Scientist: The surface this nanobody covers is a helical face and a neighboring helix end and loop on a winged helix DNA-binding domain-containing protein.

The target is: MTREQQRDPGADGAAPDAYPTNGLDDTVHQRHRLGILTIAAEVERVEVAYLRDALELTAGNLSRHVSVLEEADLVEVEKGYHGRRPRTWIRITEAGRRALHAELDALQELLRRHRQAGAAH

The starting binder, numbered sequentially rather than by an antibody scheme, is: QVQLQESGGGLVQPGGSLRLSCAASGFTFDLYAMSWVRQAPGEGREWVSSINWNGLSTYYADSVKGRFTIARDNVKNTLYLLMDSLKSDDTAVYYCARGNLRLGDEASSWGQGTQVTVSS

Modelled complex:
């Protein structure tokens, strides 16, 4: 059952149809996956070793979260070598950028509402 | 596929002003950070400024801070660099690039550049 079938909340000036946490995405809204996407969004690609160090993750934990993001098509994994050393890079996809931006918008709206409630006398 | 076209360069006296533009196509412009980079004759490329996807965070090299302003218009898919108080040291070819190159990223998409010459 959708909210639209019960009522049109936007028509009455009632509470907003979309409370900000409703815009949070379970795939993105996890502290490590949010960190991966945020770092990856700043660059064309980011090396896994950099992510592991920056986010203070084990290789196994990082690999698990990257796999979740890859299965959701939010990142792509590139593997290669420098000499005999394997190297792995992460690229955020355009879908990943859209998902990250929507998550950040929802968080910003939640913070805005919290500040307004605190400012009310 | 990514296409970037800079314009607005020219010859200007010290203390003068210019506005550079970069028209972007072939990608969804409002999903990406953008940067300006410059290259003086005989030198490597120097990062100048970057802006995040929605325009709310801007970054500047120390050599241009306070004199240059980066901006973007996500409706027109255009990046700008407003340059004030120009000095001879600002003489360079200016390029726009996709990405936040302040972080040392590899720029795979460059425009052809626009020449800025500041001569006394």
């Amino acid at each position: 059952m959708t909210r639209e079938q019960q009522r049109d909340p936007g028509a009455d000036g009632a509470a907003p149809d979309a409370y900000p946490t409703n815009g949070l995405d379970d795939t993105v809204h996890q502290r490590h996956r949010l960190g991966i996407l945020t770092i990856a969004a700043e660059v064309e690609r980011v090396e896994v070793a950099y992510l592991r160090d920056a986010l203070e993750l084990t290789a196994g934990n990082l690999s698990r979260h990257v796999s979740v993001l890859e299965e959701a098509d939010l990142v792509e994994v590139e593997k290669g070598y420098h000499g005999r050393r394997p190297r792995t890079w992460i690229r955020i996809t355009e879908a990943g950028r859209r998902a990250l931006h929507a998550e950040l918008d929802a968080l910003q709206e939640l913070l805005r509402r919290h500040r307004q409630a605190g400012a009310a006398h | 596929q990514v296409q970037l076209q800079e314009s607005g360069g020219g010859l200007v006296q010290p203390g003068g002003s210019l506005r550079l533009s970069c028209a972007a196509s072939g990608f969804t412009f409002d999903l990406y950070a953008m940067s300006w980079v410059r290259q003086a004759p005989g030198e490597g490329r120097e990062w100048v400024s970057s802006i995040n996807w929605n325009g709310l965070s801007t970054y500047y090299a120390d050599s241009v801070k306070g004199r240059f302003t980066i901006a973007r218009d996500n409706v027109k898919n255009t990046l700008y660099l407003l340059m004030d108080s120009l000095k001879s040291d600002d003489t360079a070819v200016y390029y726009c690039a996709r990405g936040n190159l302040r972080l040392g990223d590899e720029a795979s998409s460059w425009g052809q550049g626009t020449q800025v010459t500041v001569s006394s």

Colleague: Every structure and outcome here comes from a computational prediction of the interface, not from measurement. Each round is compared with the working design, the best so far, and only improvements carry forward.

Scientist: The opening round is T28->E/N100->H. Binder T28, in CDR1, hydrogen-bonds to target E94, and N100, in CDR3, to target E42, partly backbone to backbone. What happens?

Colleague: The modelled interface deteriorates. E28 gains a salt bridge to target R98 but sits near the like-charged E94. H100 still bonds to E42, though the backbone pairing and some neighboring CDR3 contacts disappear. Either replacement could be responsible.

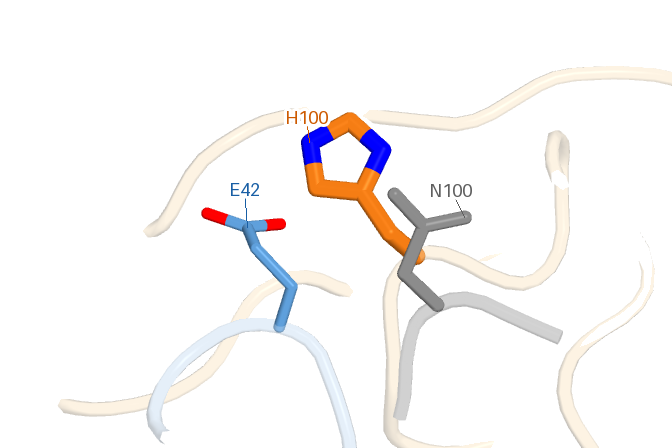
N100->H beside target E42, with the old side chain gray, the new one orange and target residues blue. These views use one predicted model apiece and draw its polar contacts as dashes; the text follows the consensus of the predictions, so the two can differ.

Scientist: What about Y32->R/L103->H? In CDR1, Y32 bonds to target E94 and lies against R97; in CDR3, L103 rests on target E42 and V43.

Colleague: The calculation strongly disfavors it. No reliable binding arrangement emerges, so contacts cannot tell us which replacement matters.

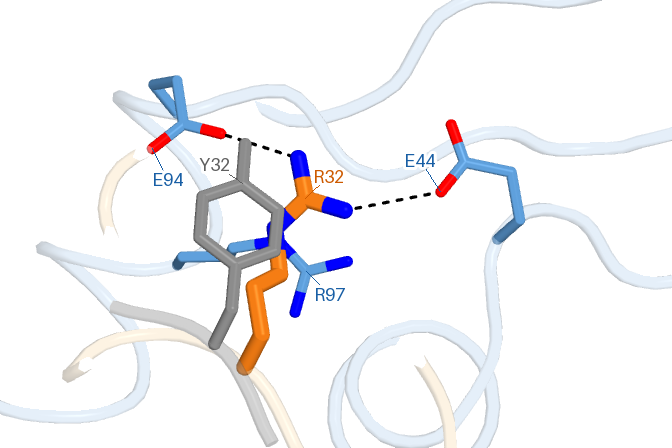
Y32->R with target E44, E94 and R97.

Scientist: And L31->D/N100->Y? L31, in CDR1, nestles against target E94, R97 and R98, its backbone bonding to R97, while N100 holds target E42.

Colleague: That comes out far behind in the prediction, and the binder's placement is uncertain. Aspartate may suit the hydrocarbon stems of those target side chains poorly, but its effect isn't isolated.

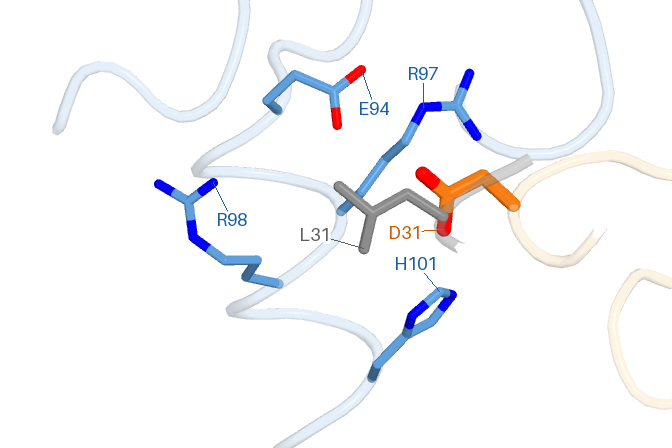
L31->D with target E94, R97, R98 and H101.

Scientist: W53, in CDR2, leans on target H101 and L104. How does W53->T fare?

Colleague: It is predicted to be damaging. Threonine makes no lasting contact, and binder L31 loses touch with target E94. The small side chain probably cannot reach across that helical patch.

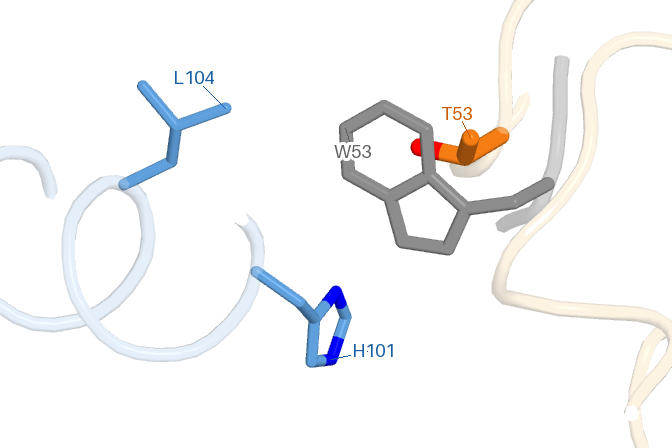
W53->T with target H101 and L104.

Scientist: T28->Y/Y32->M changes both CDR1 residues that hydrogen-bond to target E94, including the ring against R97. The result?

Colleague: The modelled interface deteriorates sharply, leaving no trustworthy pose. Disturbing the hydroxyl groups around E94 is a plausible cause, though I can't divide the effect between the replacements.

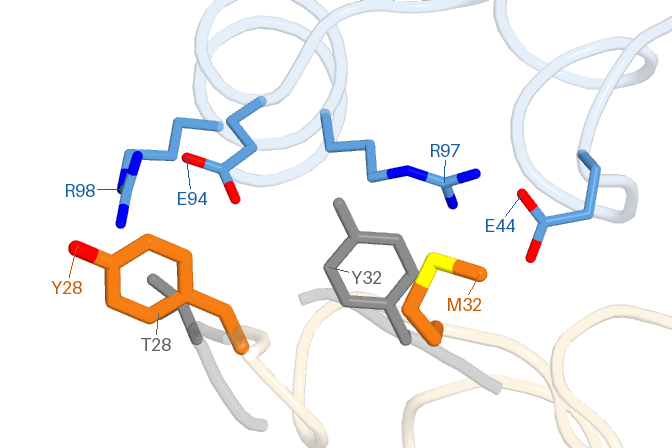
T28->Y/Y32->M with target E44, E94, R97 and R98.

Scientist: Take L31->N/N100->K, at the leucine against target E94, R97 and R98 and the asparagine bonded to target E42.

Colleague: This pair is disfavored by the calculation, and its contacts are too uncertain to read. Lost nonpolar packing or lost hydrogen bonds might explain it.

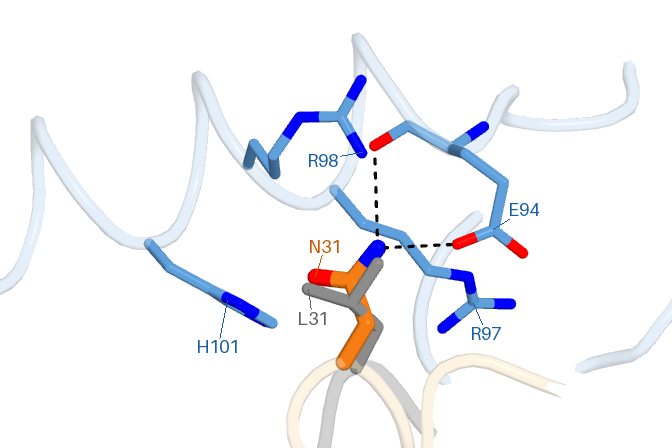
L31->N with target E94, R97, R98 and H101.

Scientist: What does L103->I do, where leucine touches target E42 and V43?

Colleague: It is predicted to be tolerated, with no gain, so it isn't kept. Isoleucine touches only V43, suggesting that this position's contact with E42 is dispensable.

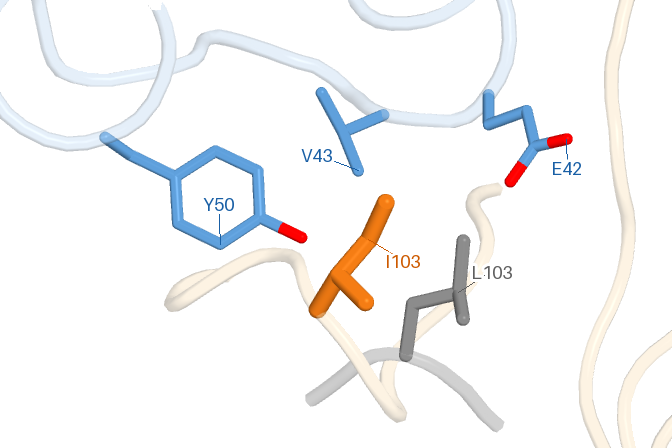
L103->I with target E42, V43 and Y50.

Scientist: Next is L31->H/R98->Y. L31 sits against the target helix, and the binder's own R98, in CDR3, forms a salt bridge with target E44.

Colleague: The prediction puts it far behind, without a dependable pose. Tyrosine lacks the charge for that bridge, and histidine is more polar than leucine; either may contribute.

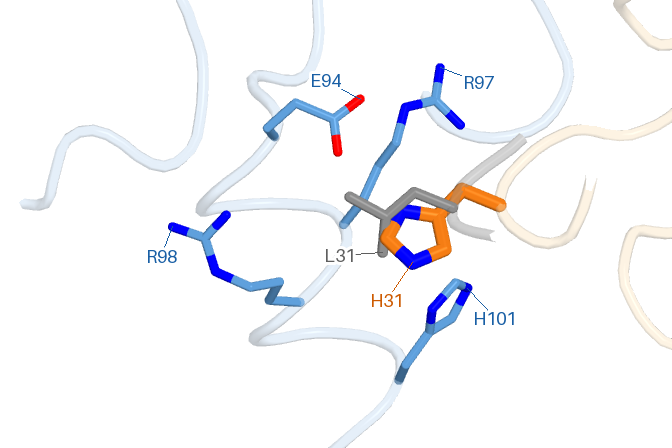
L31->H with target E94, R97, R98 and H101.

Scientist: How about D30->S/W53->Y? D30, in CDR1, only grazes target H101, while W53 covers H101 and L104.

Colleague: It comes out level in the prediction and isn't adopted. S30 remains peripheral, and Y53 rests on H101. An aromatic ring may preserve enough of what tryptophan supplies.

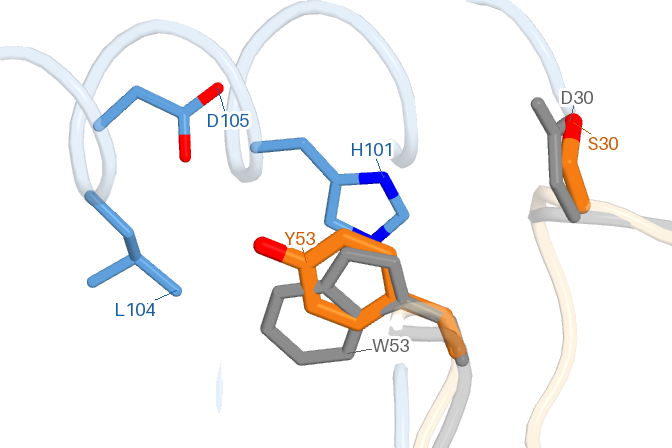
D30->S/W53->Y with target H101, L104 and D105.

Scientist: And W53->Y/D105->G? Besides that tryptophan, it changes binder D105 in CDR3, which touches target V43 and bonds to the backbone of E44.

Colleague: The modelled interface holds about steady, so the working design is still the starting one. G105 has no stable contact, while Y53 lies on target H101 and hydrogen-bonds to its backbone and to the target's D105. Gains and losses may cancel.

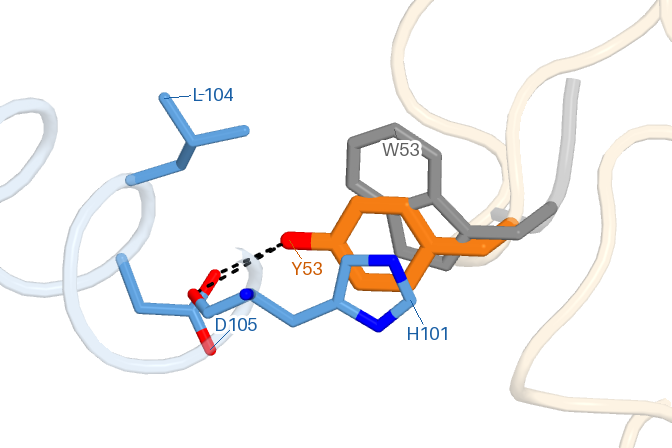
W53->Y with target H101, L104 and D105.

Scientist: F27, in CDR1, has no persistent target contact. What comes of F27->K?

Colleague: It falls behind in the prediction. Lysine makes no steady contact either, yet binder T28 loses its bond to target E94, binder R98 its bridge to E44, and binder N100 its backbone pairing with E42. Perhaps phenylalanine supports the binding loops from within.

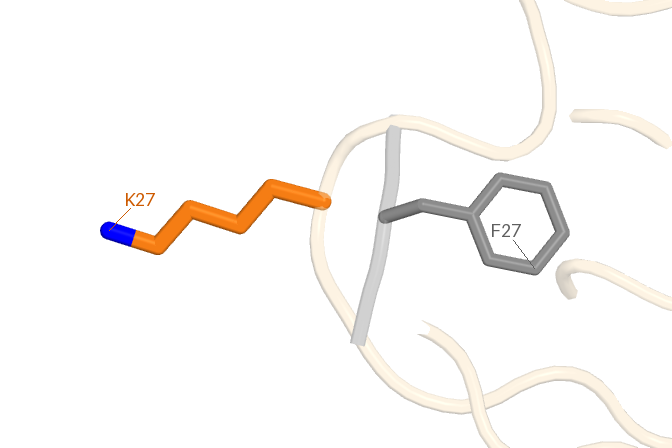
F27->K, with the old binder laid onto the new pose and no target residue close enough to draw.

Scientist: Consider R98->L/E106->R in CDR3. Binder R98 pairs with target E44, which binder E106 merely brushes.

Colleague: The calculation disfavors it. The salt bridge goes, R106 stays marginal, and binder T28, W53 and D105 each lose an interaction. The bridge may help seat the binder, though this round doesn't test it alone.

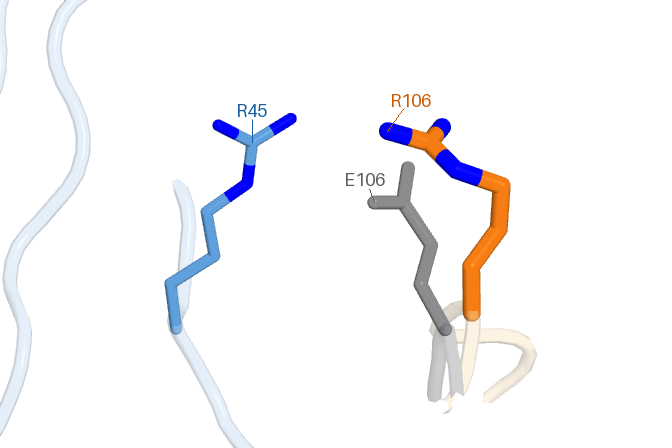
E106->R with target R45.

Scientist: How does W53->K fare, where tryptophan covers target H101 and L104?

Colleague: It is predicted to be severely damaging, with no reliable placement, and is discarded. A flexible, charged chain is probably a poor substitute for a flat ring.

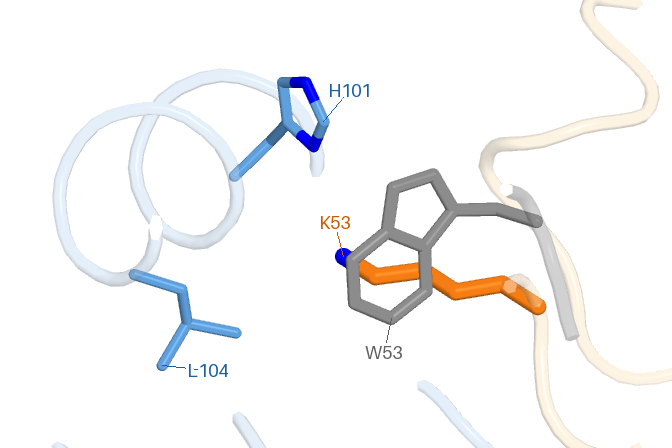
W53->K with target H101 and L104.

Scientist: What about L56->G/G99->N? Neither L56 in CDR2 nor G99 in CDR3 consistently touches the target.

Colleague: The modelled interface improves, and this becomes the working design. N99 fits against target E42 and V43 and hydrogen-bonds to E44, while G56 has no steady partner. An amide filling unused space is a likely explanation, but a contribution from G56 can't be excluded.

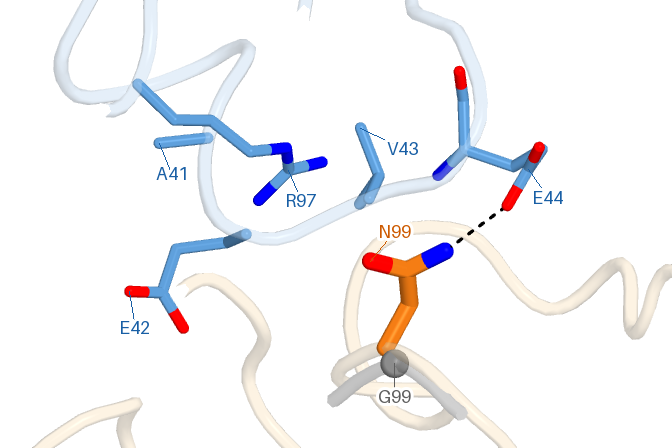
G99->N with target A41, E42, V43, E44 and R97.

Scientist: On that design, A107 in CDR3 has no regular target contact. What does A107->D do?

Colleague: It is predicted to be advantageous and joins the working design. D107 lies against target E44 and R45 and forms a salt bridge with R45. The added charge pairing on this loop likely explains the gain.

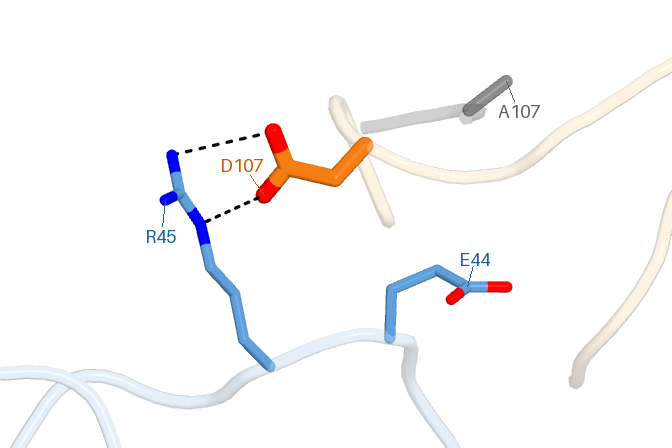
A107->D with target E44 and R45.

Scientist: And L103->I here, where binder L103 no longer has a steady contact?

Colleague: The calculation shows no real preference, so leucine stays. Isoleucine also finds no lasting partner. Binder Y32 loses its bond to target E94, and the contacts don't explain why that costs so little.

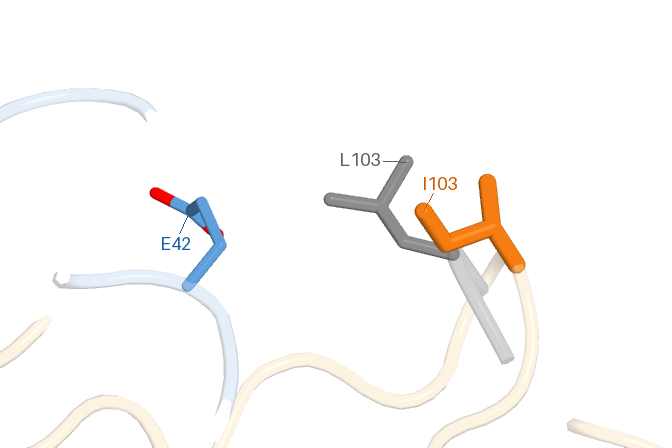
L103->I with target E42.

Scientist: Which design is best overall?

Colleague: The one carrying L56->G/G99->N/A107->D, which comes out far ahead of the start in the prediction and has a confidently modelled interface.

Its sequence is: QVQLQESGGGLVQPGGSLRLSCAASGFTFDLYAMSWVRQAPGEGREWVSSINWNGGSTYYADSVKGRFTIARDNVKNTLYLLMDSLKSDDTAVYYCARNNLRLGDEDSSWGQGTQVTVSS

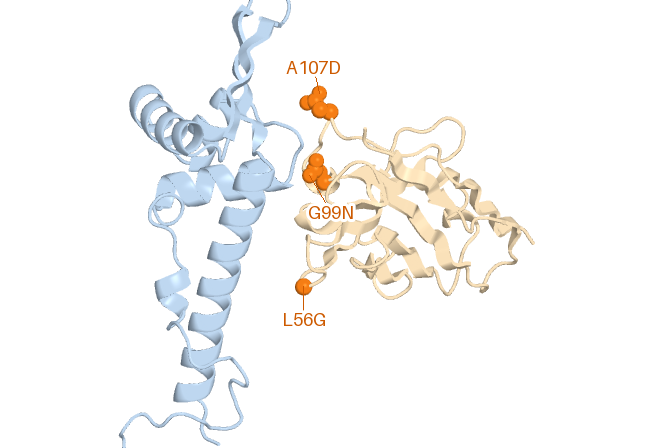
The whole final complex, with the target pale blue, the binder pale orange and side chains that differ from the start as orange spheres.

Scientist: What does this target want from a binder?

Colleague: Along the target helix, the predictions favor the binder's hydroxyl-bearing T28 and Y32 facing target E94, nonpolar L31 against the stems of target R97 and R98, and an aromatic residue at binder position 53 over target H101. Along target E42 to R45, they favor a polar CDR3: positive binder R98 for E44, amides at 99 and 100 for hydrogen bonds, and negative D107 for R45.

Binder positions 30, 103 and 105 appear more forgiving, accepting serine, isoleucine and glycine respectively in the designs tried. The calculations argue against threonine or lysine at 53 and lysine in place of F27. They also caution against disturbing binder positions 28, 31, 32, 98 and 100, although that evidence comes only from paired replacements.